# Fitting a nanobody to the aromatic face of a cold-shock protein

The starting design is a 122-residue nanobody (VHH) that lies across the exposed β-strands of its target, a cold-shock protein from Rubrobacteraceae. All structures and binding outcomes here are computational predictions, not measured results.

Target sequence: MADEPAAAEPEAGPEPGRERGRVKWFDAEKGYGFLVRPTGEDLFVHHSEVEGEASDLGPGGEVEYVVGRNDRGPNARSVRLMQ

Starting design: EVQLVESGGGLVQPGGSLRLSCAASGFTFSDYIMSWVRQAPGKGLEWIGEIFPGGFTYYNPSLKSLVTISRDNSKNTLYLQMNSLRAEDTATYYCTAEKFTEEPPTYTMKYWGQGTTVTVSS

Predicted complex (target, then binder):
Amino acid sequence: MADEPAAAEPEAGPEPGRERGRVKWFDAEKGYGFLVRPTGEDLFVHHSEVEGEASDLGPGGEVEYVVGRNDRGPNARSVRLMQ
Amino acid sequence: EVQLVESGGGLVQPGGSLRLSCAASGFTFSDYIMSWVRQAPGKGLEWIGEIFPGGFTYYNPSLKSLVTISRDNSKNTLYLQMNSLRAEDTATYYCTAEKFTEEPPTYTMKYWGQGTTVTVSS
């Protein structure tokens, strides 16, 4: 039985320059999905930006990431599933 | 009717460069994820990379230094620039199209072109 130490993780804030959010959905066959930012906004994520196994991103999973920005808008970079 | 027509293939010498085109029609081009896939003779399909609505590009790590994907929404055309070509880049190159969705995925059709053949040989 895998117990997540949920009580321990809310005490640590994200590293500087990183944001925490949750997985909205991720489709491993299509290779992309969306996170929900603390603001409630959706944030695009591509599997190539996921550290570790992208198929482990399930709905509601807590993630930490950098918000990348360019002329075309925001995306998630260096996405890490928190556990 | 969705159509994808690749062009620009041909014979090129090792070390050369080539730009392939994929002309698209029958859908709102700017709303689609466009990709390039290749198949060398007797081999399976190999994903090269893709470009999303809004212009974000993602590449197969083993090919990233050799290729550039771009799109021109005013011409409904997807491009693949290939540099420093090698004999192992000999393949049929296909473009594909799939509608981008921001909602949880349901089935979406992936469309394929007929392919254009690139031969890298002395």
């Amino acid at each position: 039985m895998a117990d997540e130490p949920a009580a321990a993780e809310p005490e640590a804030g994200p590293e500087p320059g990183r944001e925490r959010g949750r997985v909205k959905w991720f489709d491993a066959e299509k290779g992309y999905g969306f996170l929900v930012r603390p603001t409630g906004e959706d944030l695009f994520v591509h599997h190539s930006e996921v550290e570790g196994e992208a198929s482990d991103l399930g709905p509601g999973g807590e993630v930490e990431y950098v918000v990348g920005r360019n002329d075309r808008g925001p995306n998630a970079r260096s996405v890490r599933l928190m556990q | 009717e969705v159509q994808l027509v690749e062009s620009g293939g041909g014979l090129v010498q090792p070390g050369g460069s080539l730009r392939l085109s994929c002309a698209a029609s029958g859908f709102t081009f700017s709303d689609y994820i466009m990709s390039w896939v290749r198949q060398a003779p007797g081999k399976g399909l190999e994903w090269i990379g893709e470009i999303f609505p809004g212009g974000f590009t993602y590449y197969n790590p083993s090919l990233k230094s050799l290729v550039t994907i771009s799109r021109d929404n005013s011409k409904n055309t997807l491009y693949l620039q290939m540099n420093s070509l090698r004999a192992e880049d000999t393949a049929t190159y296909y473009c594909t199209a799939e509608k981008f969705t921001e909602e949880p995925p349901t089935y979406t059709m992936k469309y394929w072109g007929q392919g254009t053949t690139v031969t890298v040989s002395s």

Numbering is sequential along each chain and follows no antibody scheme. The binder's CDR2 covers target Y32, F44 and H46 and reaches N70 and N75. Its CDR3 spreads over target W25, Y32, F34 and F44 and meets the charged D27 and K30, while CDR1 also touches Y32.

Each mutant is built on and compared with the parent, the best design so far.

## The aromatic face and its edges

Y58N replaces a CDR2 tyrosine that rests against target F44 and H46. The mutant is expected to be a far weaker binder. It has no reliable modelled position, probably because a small amide cannot cover two rings as tyrosine does.

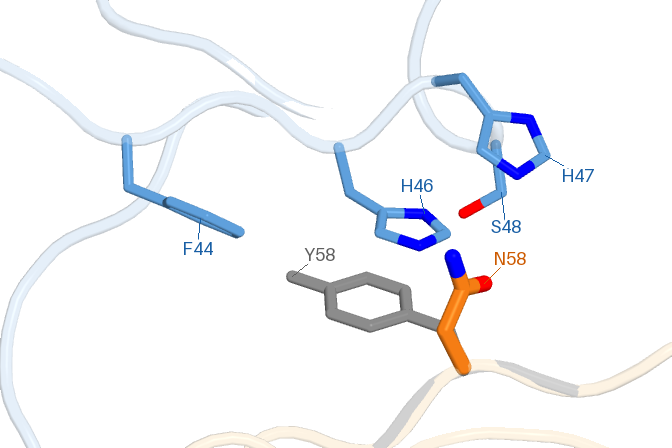
Y58N on the parent's pose, with the old side chain gray, the new one orange and target F44, H46, H47 and S48 blue. The close-ups each come from a single predicted structure, whose polar contacts are dashed; a bond that most other predictions lack is treated as absent in the text.

F100R changes the CDR3 phenylalanine nestled among target Y32, F34 and F44. The modelled interface deteriorates sharply, and no clear arrangement emerges. A flexible, charged side chain is presumably costly to bury in this aromatic cluster.

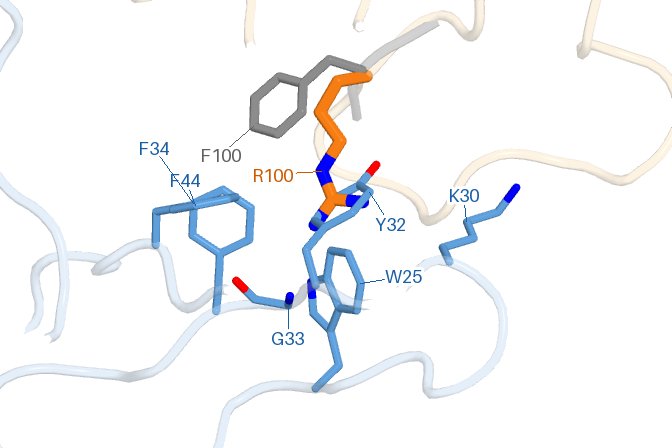
F100R on the parent's pose, near target Y32, F34 and F44.

T106R alters a CDR3 threonine with no lasting target contact. The prediction is essentially unchanged, and the parent stays. Arginine only grazes target K30, so it seems to add or disturb little.

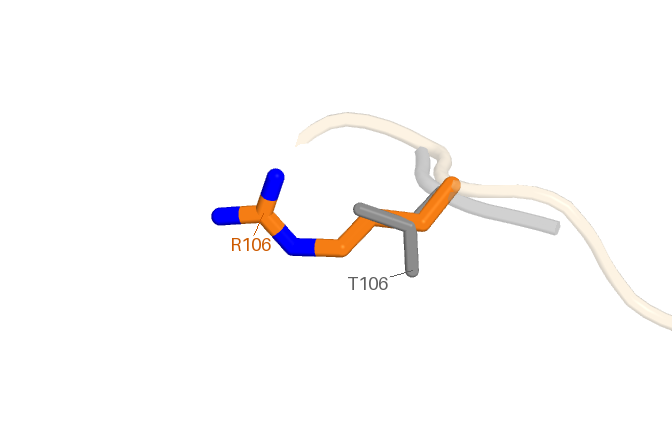
T106R, with no target residue close enough to draw.

F56T+Y58W changes two CDR2 rings: F56, against target N70 and N75, and Y58, against target F44 and H46. The pair comes out far behind in the prediction and cannot be placed with confidence. Tryptophan may be too bulky here, but the two effects cannot be separated.

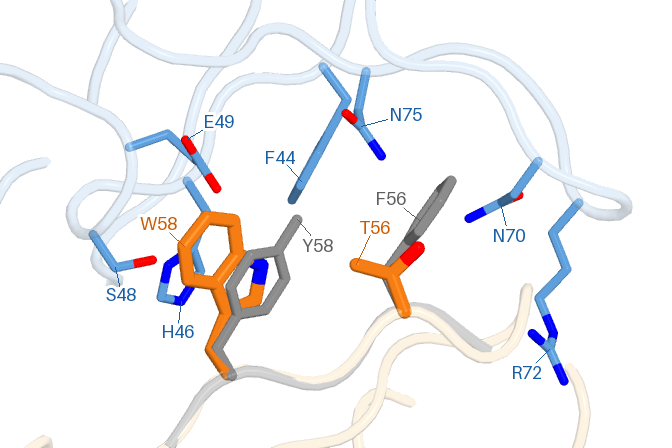
F56T+Y58W on the parent's pose, near target F44, H46, N70 and N75.

F52N+Y58L replaces both CDR2 rings that meet target F44 and H46, with F52 also touching target Y32. The predicted effect is strongly negative. No dependable complex forms in the model, plausibly because so much flat packing surface disappears at once.

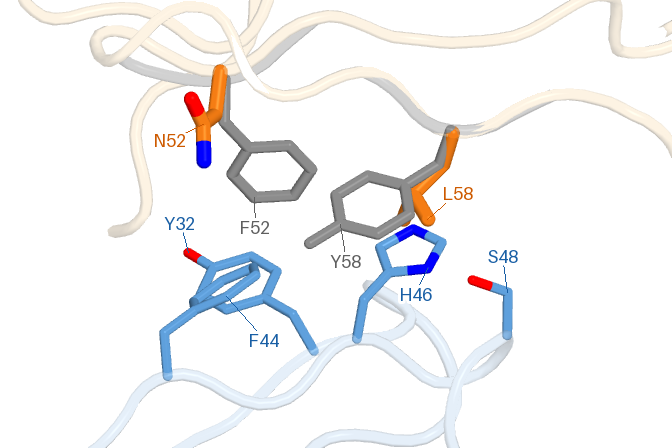
F52N+Y58L on the parent's pose, near target Y32, F44 and H46.

## CDR3 around target F34

E102I replaces a glutamate that lies against target F34 and makes a backbone hydrogen bond with target W25. The mutant comes out level in the prediction and is not kept. Isoleucine retains the F34 contact without the hydrogen bond, suggesting that negative charge is dispensable here.

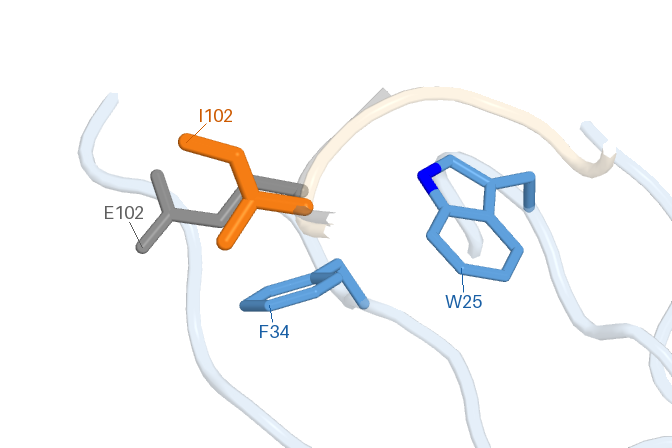
E102I beside target W25 and F34.

E102K reverses the charge of the same glutamate, next to target W25 and F34. This mutant is expected to be a weaker binder, and its placement is uncertain. Since neutral isoleucine is tolerated, lysine's positive charge or longer reach is a likelier cause than loss of the acid.

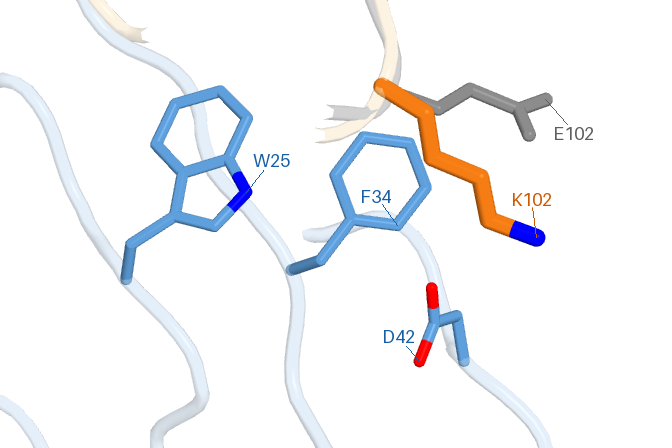
E102K on the parent's pose, near target W25, F34 and D42.

F100N puts a small amide in place of the ring that contacts target Y32, F34 and F44. It falls far behind in the prediction, with no settled binding geometry. Two polar replacements of very different length fare alike, which points to a need for nonpolar packing.

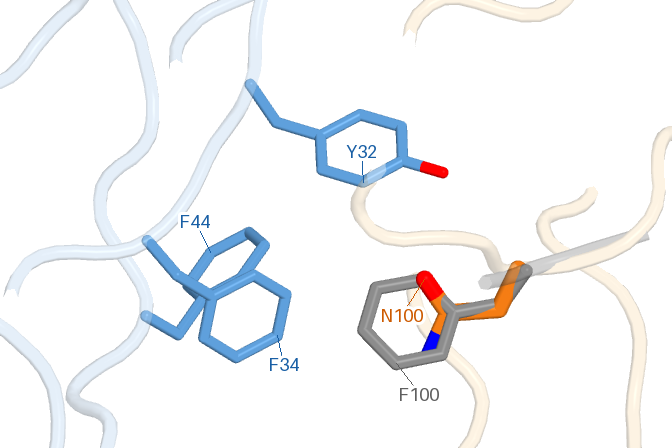
F100N on the parent's pose, near target Y32, F34 and F44.

## The CDR2 rim and CDR1

F56D exchanges the ring lying against target N70 and N75 for a short acid. The modelled interface improves, and this mutant becomes the parent. D56 hydrogen-bonds to both asparagines, whose amides probably suit a carboxylate better than a phenyl ring. Nearby, binder P53 now touches target R72, and binder G54 forms a backbone-to-backbone hydrogen bond with target D71.

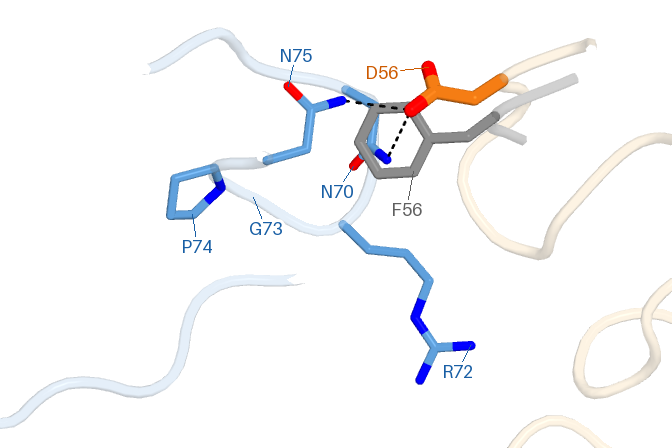
F56D beside target N70, R72 and N75.

I33V removes one carbon from the CDR1 side chain touching target Y32. The predicted effect is positive, and V33 is carried forward with D56. Valine has no persistent target contact. Elsewhere, binder framework residue W47 meets target H47 and binder Y58 recovers its packing on target F44, while the recent P53 and G54 contacts vanish. The smaller residue may let the nanobody settle differently, though the local contacts do not explain the gain.

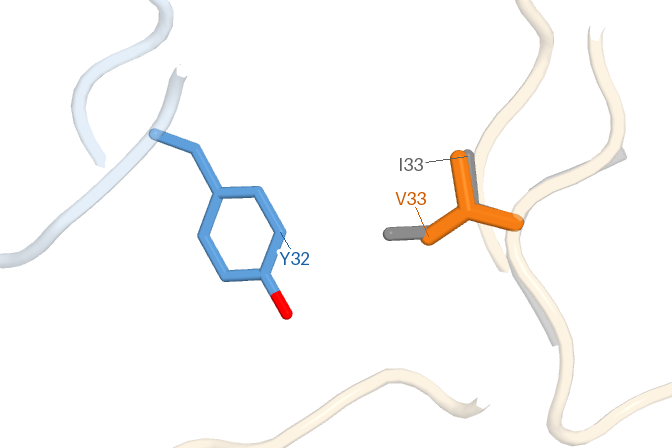
I33V beside target Y32.

## The flanks at target W25, K30 and R72

V33I+T106I restores isoleucine in place of the noncontacting valine and changes T106, which in this parent has a backbone hydrogen bond with target K30. The mutant comes out behind in the prediction. I33 touches target Y32 again, I106 meets target W25, D27, K30 and Y32, and binder E98 packs against K30. However, binder P105 loses its hold on W25 and D27. Either that loss or the reversal of I33V could be responsible; added contacts do not guarantee a better design.

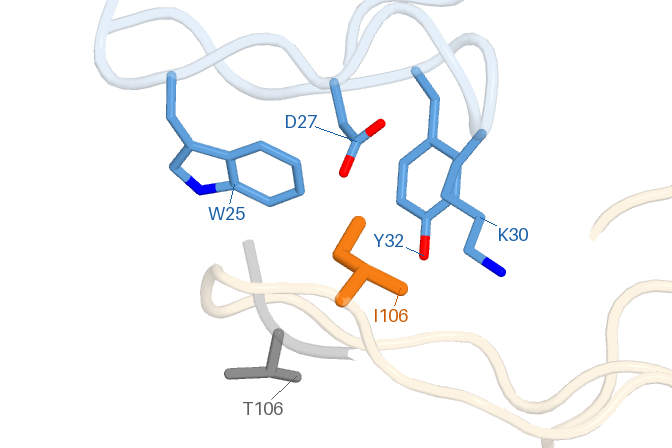
T106I beside target W25, D27, K30 and Y32.

P105M changes the CDR3 proline resting on target W25 and D27. A much weaker binder is expected, and the model finds no convincing placement. Proline probably both stiffens the loop and presents a compact ring to the tryptophan, roles that flexible methionine would fill poorly.

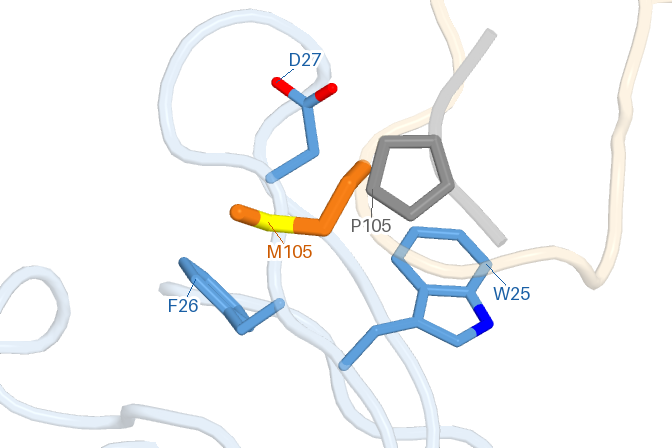
P105M on the parent's pose, near target W25, F26 and D27.

G54K+E98D adds a side chain to a CDR2 glycine that just brushes target D71 and R72, and shortens the CDR3 acid paired with target K30. The mutant is expected to be a stronger binder and becomes the parent. K54 lies along R72, while D98 preserves the salt bridge to K30. Binder Y58 takes over from D56 in hydrogen-bonding to target N70, and binder F100 loses contact with target F34 and F44. New packing or a better-placed salt bridge may help, but neither substitution is tested alone.

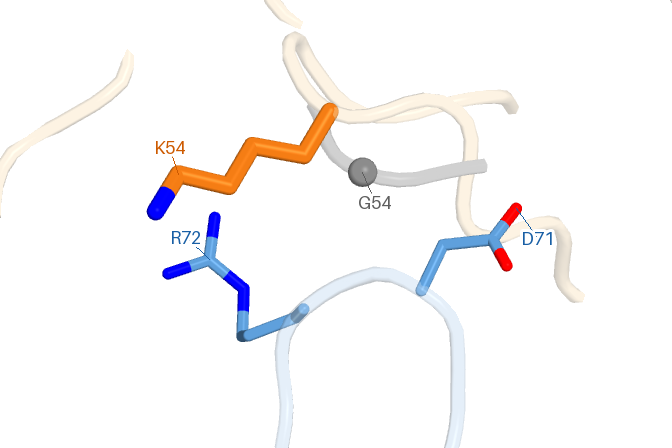
G54K beside target D71 and R72.

D56F+P105S replaces the aspartate, now salt-bridged to target R72, and the proline against target W25, D27 and K30. The modelled interface deteriorates greatly, leaving no trustworthy arrangement. Both substitutions may contribute, since earlier mutants favor aspartate at 56 and proline at 105.

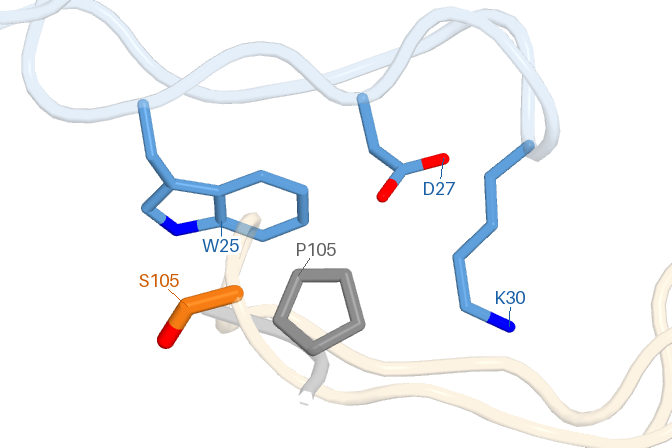
P105S on the parent's pose, near target W25, D27 and K30.

## Ring contacts across CDR2 and CDR3

F100W enlarges a ring that in this parent packs only against target Y32. The predicted effect is large and negative, and the binding geometry is unresolved. Taken with the arginine and asparagine mutants, this suggests that the site selects for phenylalanine's size and shape as well as its nonpolar character.

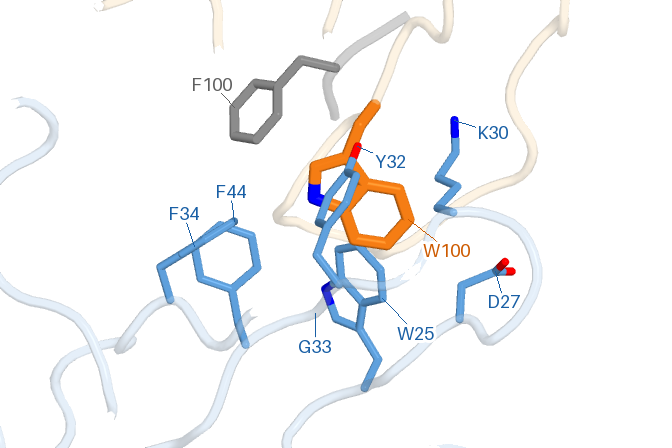
F100W on the parent's pose, near target W25, Y32, F34 and F44.

D56F+P104R changes the acid paired with target R72 and the proline lying on target W25. The mutant comes out far behind in the prediction, without a reliable docking position. Losing the salt bridge, losing the proline's shape, or both could account for this.

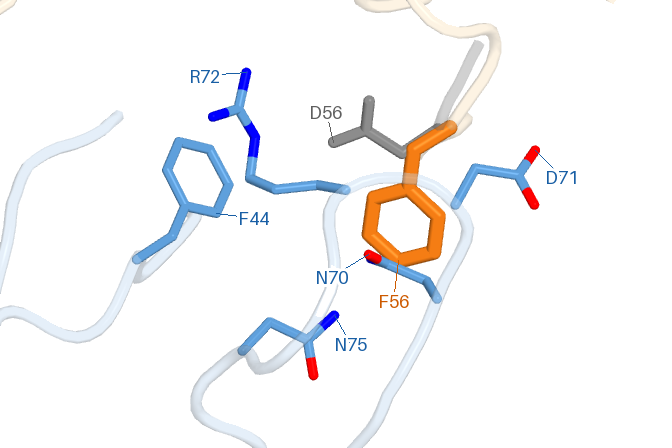
D56F on the parent's pose, near target N70, D71, R72 and N75.

Y58I replaces a tyrosine that now covers target F44 and H46 and hydrogen-bonds to target N70. It is expected to be a much weaker binder. Isoleucine keeps only the H46 contact, and binder K54 parts from target R72. Hydrophobicity alone apparently cannot replace tyrosine's reach, flat ring and hydroxyl.

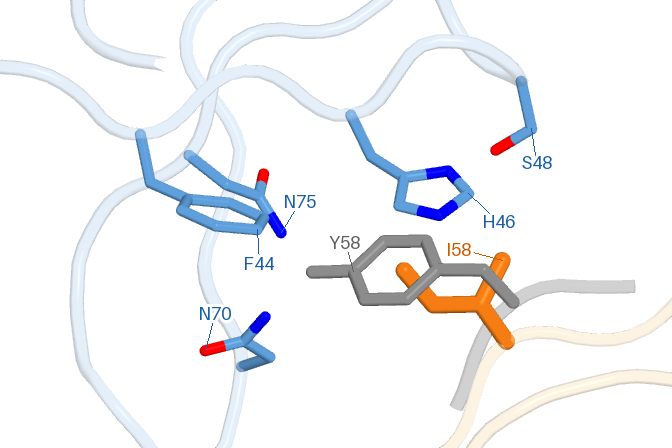
Y58I beside target F44, H46 and N70.

P104V changes only the proline against target W25. The modelled interface deteriorates severely, and the nanobody has no well-defined position. Valine is nonpolar and similar in size, so proline's ring and backbone constraint are probably what matter.

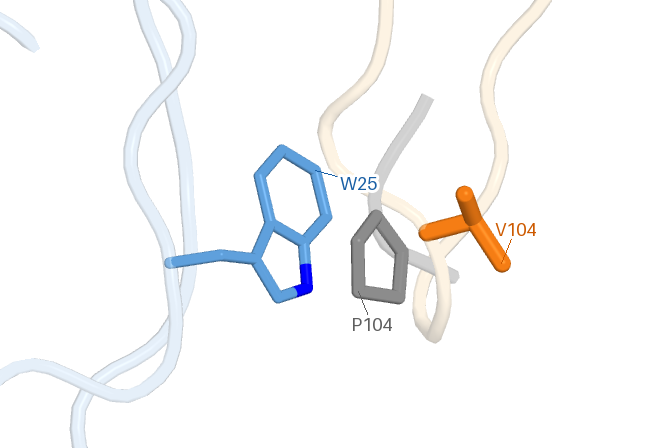
P104V on the parent's pose, near target W25.

## The whole interface

The best design of the series carries I33V+G54K+F56D+E98D. It comes out far ahead of the starting design in the prediction, with a confidently modelled interface.

Final design: EVQLVESGGGLVQPGGSLRLSCAASGFTFSDYVMSWVRQAPGKGLEWIGEIFPKGDTYYNPSLKSLVTISRDNSKNTLYLQMNSLRAEDTATYYCTADKFTEEPPTYTMKYWGQGTTVTVSS

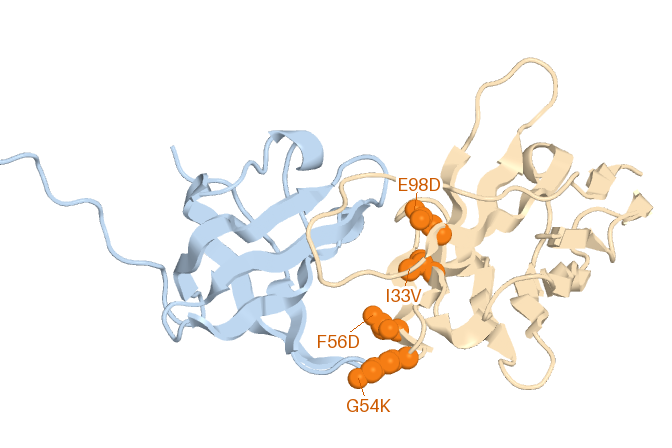
The final complex, with the target pale blue, the binder pale orange and side chains that differ from the start as orange spheres.

The predictions favor closely fitted rings over the target's aromatic face. Binder F52 and Y58 cover target F44 and H46, with W47 and E50 also meeting the histidine. Binder F100 sits against target Y32, and prolines 104 and 105 lie on target W25. Every mutant that replaces one of these CDR rings falls far behind, even with a larger aromatic or another nonpolar residue, although F52 is changed only alongside Y58.

At the polar edges, the predictions favor aspartate at binder position 56, near target N70 and R72, and the best design keeps an acid at 98 for target K30. K54 and D98 are supported as a pair, and valine is preferred to isoleucine at 33. Position 102 accepts glutamate or isoleucine, and 106 tolerates arginine. The changes to avoid, by these predictions, are lysine at 102, replacement of the central rings and, more tentatively, extra packing at 106 that displaces P105.